A minibinder against endoribonuclease L-PSP from Massilia sp. 9I

A phenylalanine in a loop of this endoribonuclease lies between a tryptophan-bearing strand and a short helix, within reach of two helices of the binder. The binder is a three-helix protein of 66 residues. All structures and effects described here come from computation, and none from experiment.

Target sequence: MNPRSLAPACLCLLLASSLVRAEALPAVDKQTWHFNEKIEKQFGYASAVRVGDTLYVSGIPASGDMASALERVYKGLSAVLAAHGLDYRHVVKETLFATNIDAVVANLEVRKRFYQGETPAASWVQVDRLVMPQAVLEVEVIAVFPKAATPAAVR

Starting binder: MSKESLFRLLEIFVLYRQYAIDNLDGDEDAKAEIDAELADFDDEELEDFYELVQESDEKFEAILRR

That phenylalanine is target F35, met at the outset by binder R17 and F60. The binder's first helix also crosses target I39, F43, P61 and M132, while its acidic residues pair with target R72 and K75. Each mutant is compared with the template, the best design up to that point.

Applied to the starting template, E11→V, Q18→N and F60→L are predicted to disfavor binding. In the template these binder positions rest against target M132, R72 and F35, respectively. The mutant cannot be placed reliably on the target, so its contacts offer no explanation.

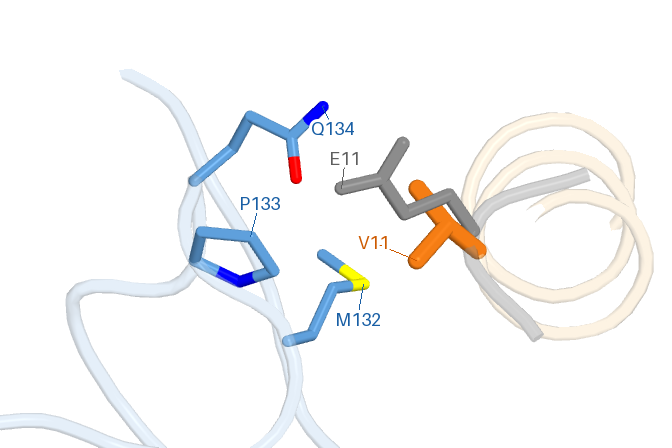
E11→V near target M132, P133 and Q134, with the old side chain gray, the new one orange and target residues blue. Each close-up shows one of several predicted models, with close polar atoms joined by dashes; the text follows the consensus of the predictions, so the two can differ.

As a variant of the template, E11→V, Q18→N and A30→L is a stronger predicted binder. V11 keeps the contact with target M132, a greasy neighbor that should suit valine. The shorter N18 leaves target R72 and hydrogen-bonds to the target backbone at P61, while L30, in helix 2, reaches R72 as alanine did not. The contrast with the previous mutant points to adding L30, keeping F60, or both. This mutant becomes the template.

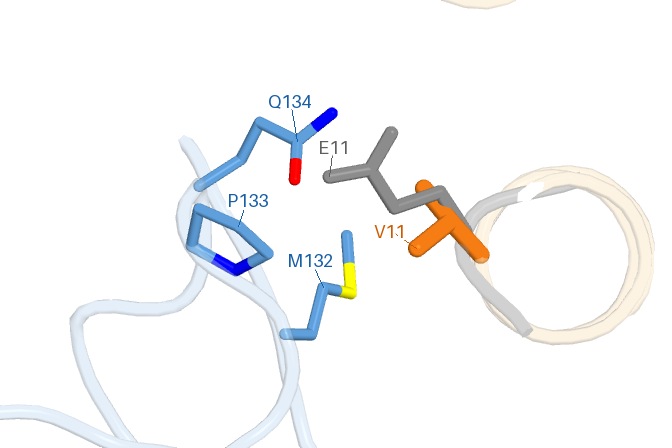
E11→V beside target M132, P133 and Q134.

Introduced into the template, L9→M, N18→W and D22→I produce a large predicted loss in binding. No dependable complex emerges. In the template, L9 touches target I39, N18 bonds to the target backbone and D22 forms a salt bridge with target K75. Tryptophan is probably too bulky to stand in for asparagine, and isoleucine cannot pair with a charge.

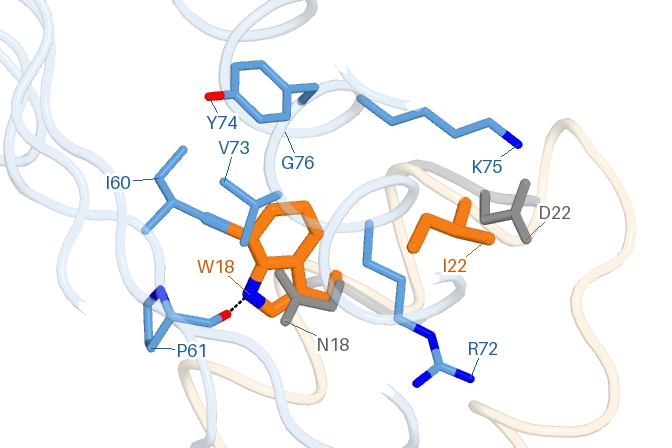
N18→W and D22→I with target I60, P61 and R72 through G76.

In silico, K3→Q, L10→Y and L52→M should raise affinity for the target. L10 lies against target I39 and F43, whereas the larger Y10 spans F43, V131 and M132, plausibly covering this hydrophobic patch better. M52 keeps the leucine's contacts with target N36 and I39, and position 3 stays off the interface. All three are carried forward.

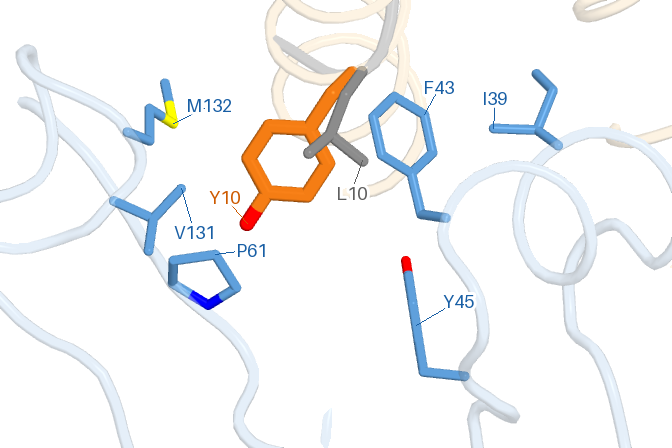
L10→Y among target I39, F43, Y45, P61, V131 and M132.

The E58→R and F60→M mutant may well bind more tightly than the template, by prediction. Position 58 has no steady partner before or after, and M60 only grazes target F35, which the phenylalanine lay against. However, binder S56 now meets F35, and binder R66 reaches target A83 and bonds to its backbone, although hydrogen bonds to target N36 are lost. A flexible methionine may let helix 3 settle differently. Both substitutions join the template.

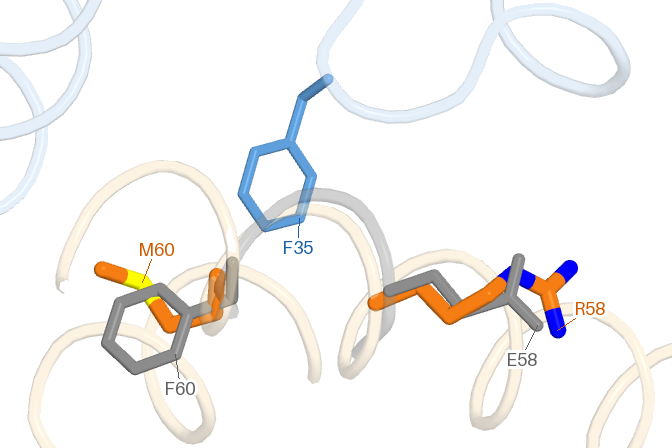
F60→M and E58→R with target F35.

Applied to this template, R17→S, I21→V and E33→K strongly disfavor predicted binding. The short S17 hardly reaches target F35, V21 loses the isoleucine's contact with target K75, G76 and A79, and K33 gives up a hydrogen bond to target S63. With all three weakened together, no single cause stands out.

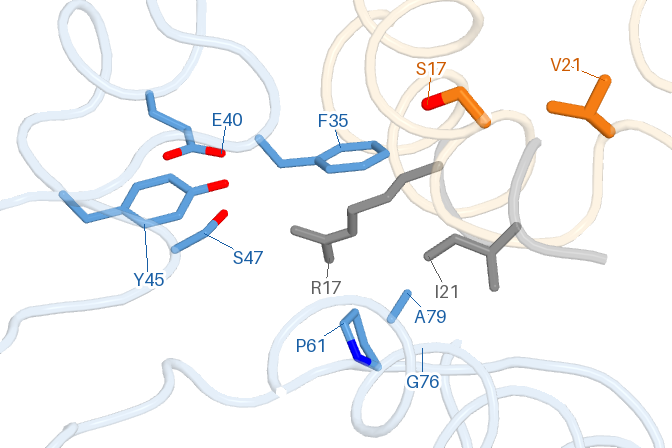
R17→S and I21→V with target F35, E40, Y45, S47, P61, G76 and A79.

As a variant of the template, Y10→F, F13→L and I63→T is a much weaker predicted binder. F10 retains target F43 but exchanges V131 and M132 for Y45. Where F13 covers target F35, N36, I39 and E40, L13 reaches only I39. T63 stays near target A79 and A83 but leaves W33 and F35. Smaller side chains apparently uncover hydrophobic surface at both ends of the site.

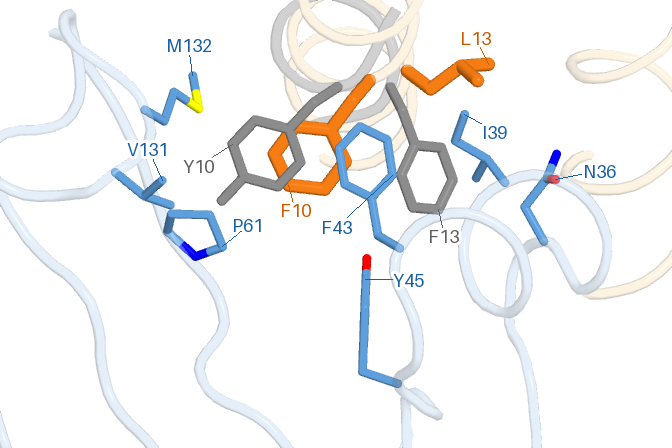
Y10→F and F13→L with target N36, I39, F43, Y45, V131 and M132.

Introduced into the template, L6→F, F13→P and D27→N produce a steep loss in predicted binding. The mutant has no trustworthy placement. Proline removes the ring that covers target F35 and I39 and is likely to distort helix 1. Asparagine cannot keep the salt bridge from binder D27 to target R72, and the effect of enlarging L6, beside target Q42 and F43, is unresolved.

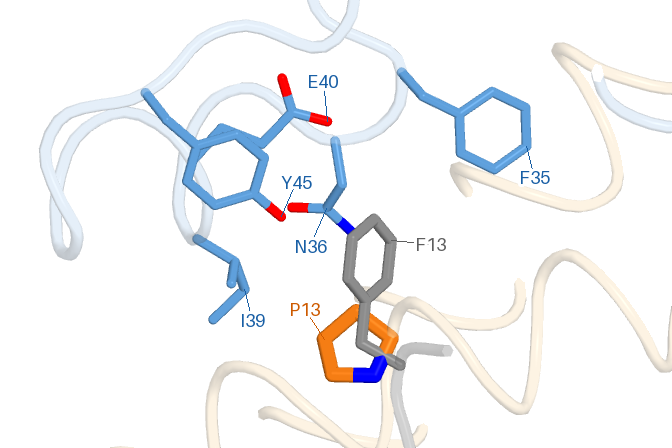
F13→P with target F35, N36, I39, E40 and Y45.

In silico, I21→E, D27→A and R66→K should lower affinity. E21 only skims the target helix around G76, where isoleucine sat closely, suggesting that this spot prefers a nonpolar side chain. A27 loses the salt bridge to target R72, though binder D29 takes it up. K66 lacks the arginine's bond to the target backbone at A83.

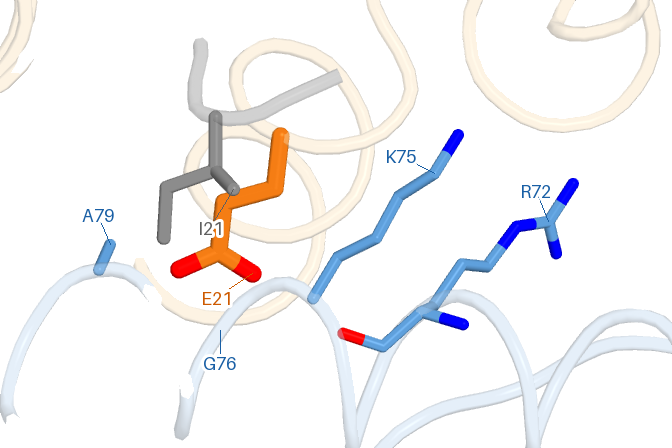
I21→E facing target R72, K75, G76 and A79.

The R8→K and D42→S mutant may well bind far less tightly than the template, according to the model. Neither position has a steady target contact before or after. The binder nevertheless shifts, and its Y10 moves from target F43 and V131 to N36 and I39. Local contacts do not explain why.

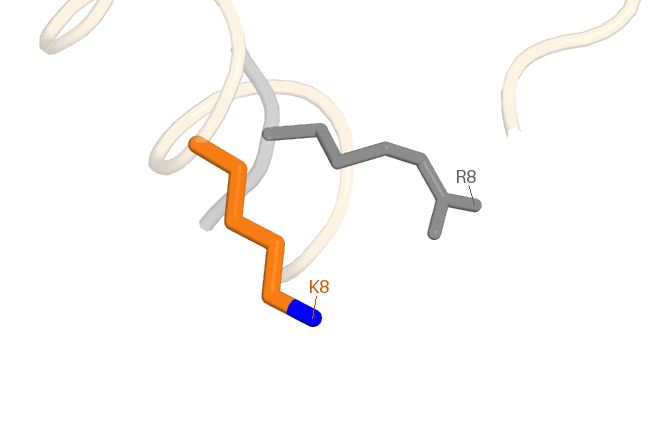
R8→K, with no target residue close enough to be drawn.

Applied to the template, L6→K, E33→H and S56→P are expected to disfavor binding heavily. The complex cannot be modelled with confidence. Lysine puts a charge where leucine meets target F43, and histidine replaces the glutamate bonded to target S63. Proline may disturb helix 3 just where it touches target F35.

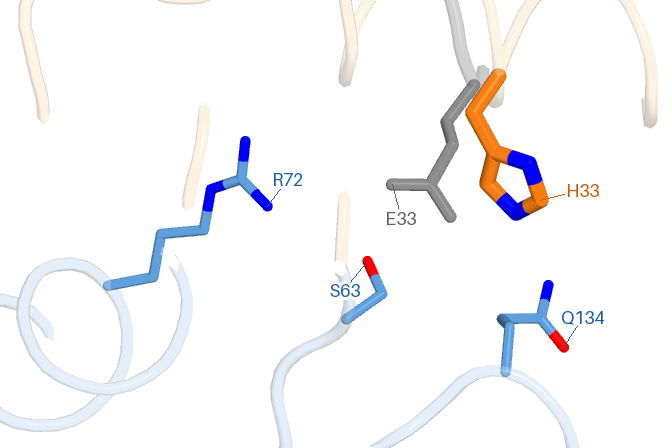
E33→H near target S63, R72 and Q134, with the mutant laid onto the earlier design's pose.

As a variant of the template, I21→V, E44→D and F49→Y is a stronger binder in the prediction. Here V21 preserves the isoleucine's contacts with target K75, G76 and A79, so valine need not have caused the earlier loss alongside S17 and K33. Positions 44 and 49 remain off the interface. Binder M60 gains target A79 while binder I63 leaves F35, a trade that does not clearly explain the gain. This mutant is the new template.

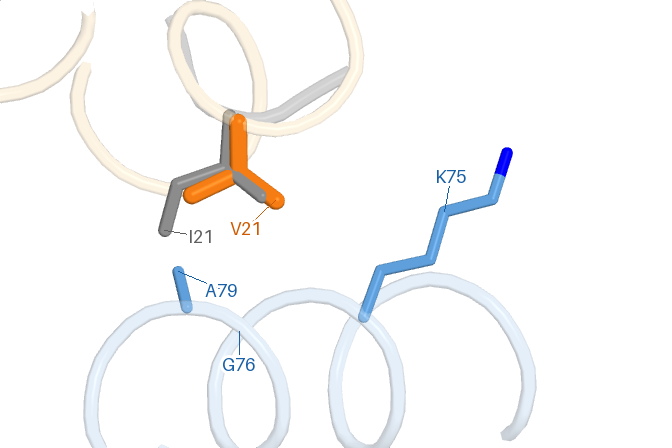
I21→V against target K75, G76 and A79.

Introduced into the new template, D22→L, E33→K and L64→V produce a large computed loss in binding. L22 lies against target R72 and K75 but cannot form the aspartate's salt bridge. K33 loses the hydrogen bond to target S63, and position 64 has no steady contact either way. Removing two acids and adding a lysine probably suits this basic patch poorly.

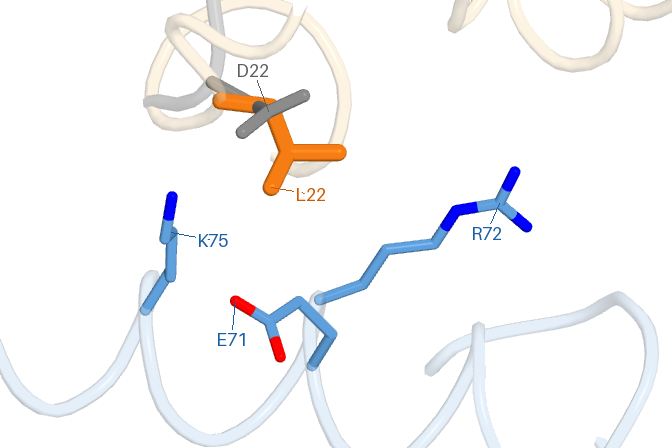
D22→L near target E71, R72 and K75.

In silico, R17→S, E33→K and D57→T should lower affinity sharply. S17 loses target F35, K33 loses target S63, and position 57 stays clear of the target. The arginine's long side chain likely provides cover for F35 that serine cannot. Both mutants with S17 also carry K33, however, so its own cost is unknown.

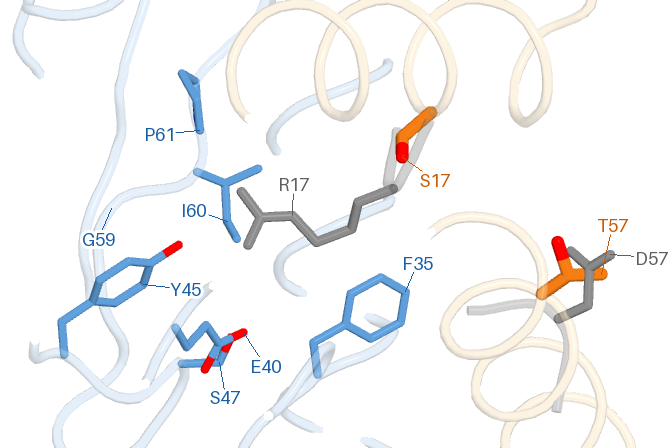
R17→S and D57→T with target F35, E40, Y45, S47, I60 and P61.

The E51→P, M52→L and I63→Q mutant may well bind much less tightly, going by the prediction. It finds no reliable position on the target. Proline removes the salt bridge from binder E51 to target K38 and may kink helix 3, while glutamine is a polar replacement for an isoleucine set among target W33, A79 and A83. L52, beside target I39, restores a residue of earlier templates and seems the least likely cause.

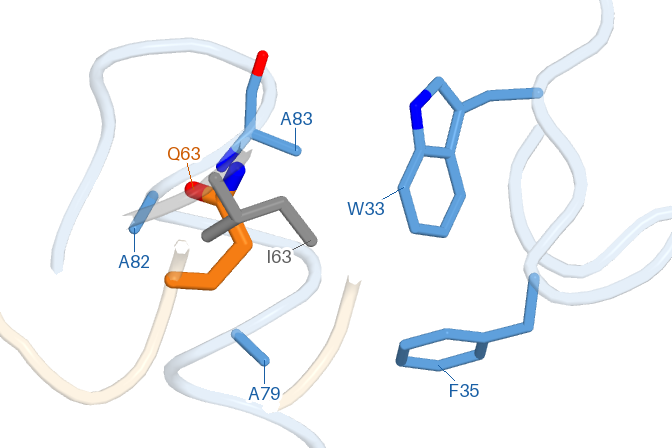
I63→Q with target W33, F35, A79, A82 and A83.

Applied to the template, N18→M, M60→W and I63→F are predicted to disfavor binding strongly. M18 touches target A62 and R72 but forfeits the backbone hydrogen bond at P61. W60 adds target W33 to the methionine's F35 and A79, while F63 leaves W33 and A79 and sits by A82 and A83. The two larger rings may crowd this corner.

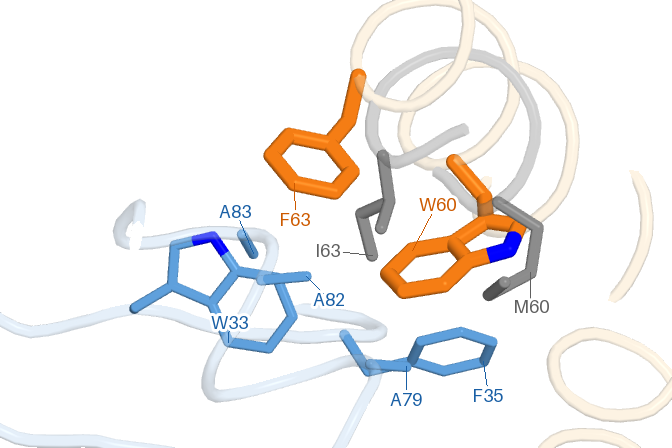
I63→F and M60→W with target W33, F35, A79, A82 and A83.

As a variant of the template, F7→M, V21→L and D40→S is a weaker predicted binder. M7 only brushes target V131 and P133, which the phenylalanine ring covers. L21 leaves target K75 and A79 and reaches F35, while binder M60 loses both F35 and A79, perhaps displaced by the leucine. Position 40 has no steady contact in either form.

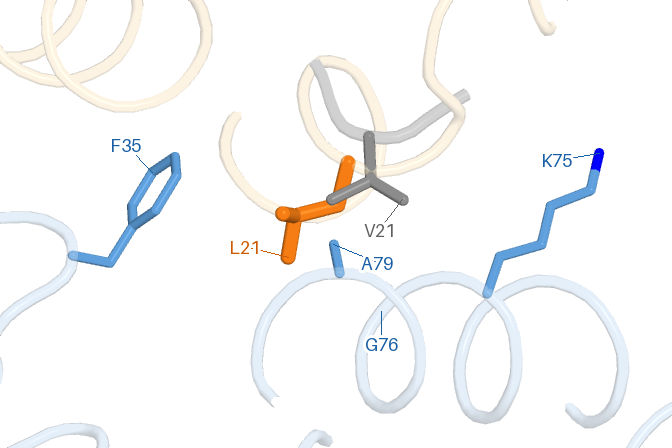
V21→L with target F35, K75, G76 and A79.

Introduced into the template, V11→D and V14→Q produce a loss in predicted binding. D11 keeps only a faint contact with target M132. Q14 retains target P61 and M132 and adds a hydrogen bond to Y45, and binder R17 gains one to target S47. These bonds apparently do not repay the cost of putting polar groups on a hydrophobic patch.

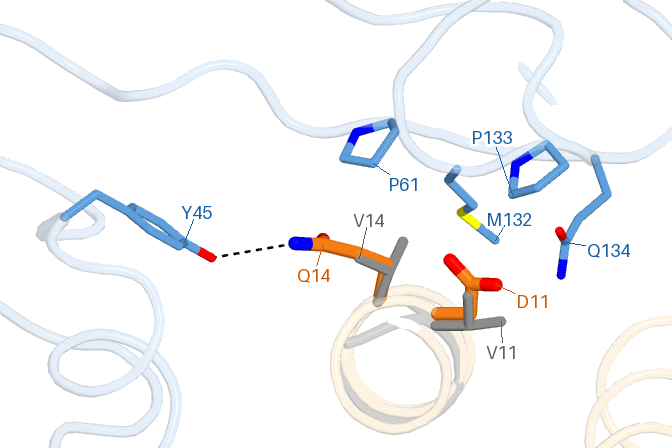
V14→Q and V11→D with target Y45, P61, M132, P133 and Q134.

In silico, Y16→K, N18→H and D25→E should lower affinity greatly. H18 meets target F35 instead of bonding to the backbone at P61. E25 keeps the aspartate's charge but loses its salt bridge to target K75, and the bridge from binder D27 to target R72 also goes. Position 16 has no steady contact before or after. Side-chain geometry seems to matter here as well as charge.

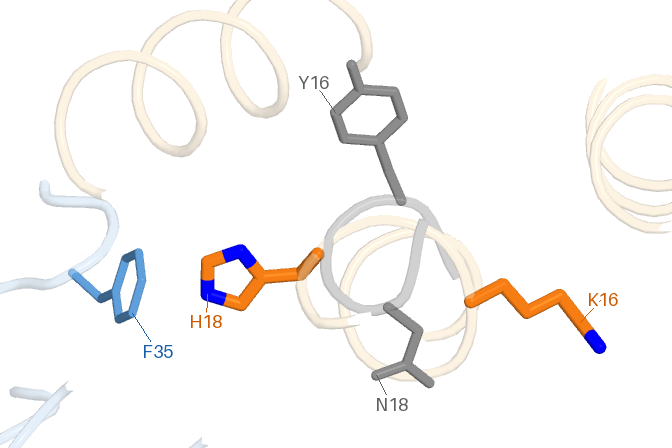
N18→H and Y16→K with target F35, the old binder laid onto the new pose.

The best design overall is the template set by the I21→V, E44→D and F49→Y mutant. It also carries K3→Q, L10→Y, E11→V, Q18→N, A30→L, L52→M, E58→R and F60→M. Its interface is modelled with confidence, and it is predicted to bind far better than the starting binder.

Final binder: MSQESLFRLYVIFVLYRNYAVDNLDGDEDLKAEIDAELADFDDDELEDYYEMVQESDRKMEAILRR

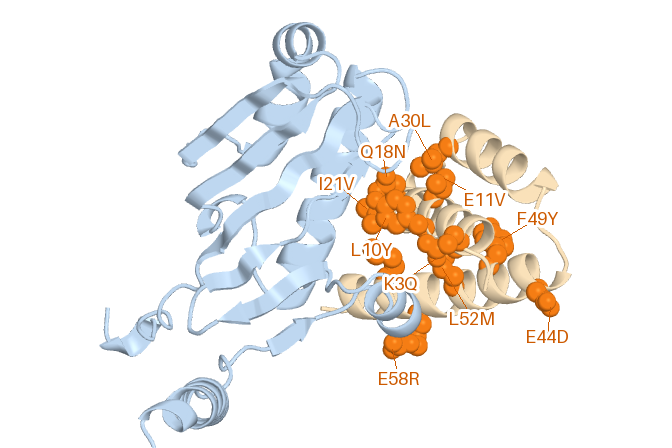
The whole final complex, with the target pale blue, the binder pale orange and side chains that differ from the start as orange spheres.

Every mutant combines substitutions, so preferences at single positions are inferences. On helix 1, the predictions favor a nonpolar face: aromatic F7, Y10 and F13 and small V11 and V14, together covering target F35, I39, F43, P61, V131 and M132. They also favor the long R17 against target F35, a compact N18 bonded to the target backbone at P61, and valine or isoleucine at position 21 beside target G76.

Around the target's basic R72 and K75, the predictions favor aspartates at binder positions 22, 25 and 27, with L30 against R72 and E33 bonded to target S63. Toward the binder's C-terminus, they favor medium-sized hydrophobic M60 and I63 near target W33, F35 and A79, with R66 reaching the target backbone at A83. The changes to avoid, on these predictions, are prolines within helices, polar groups on the hydrophobic patches, bulky residues at binder positions 18, 60 and 63, and loss of acidic side chains near the target's basic patch.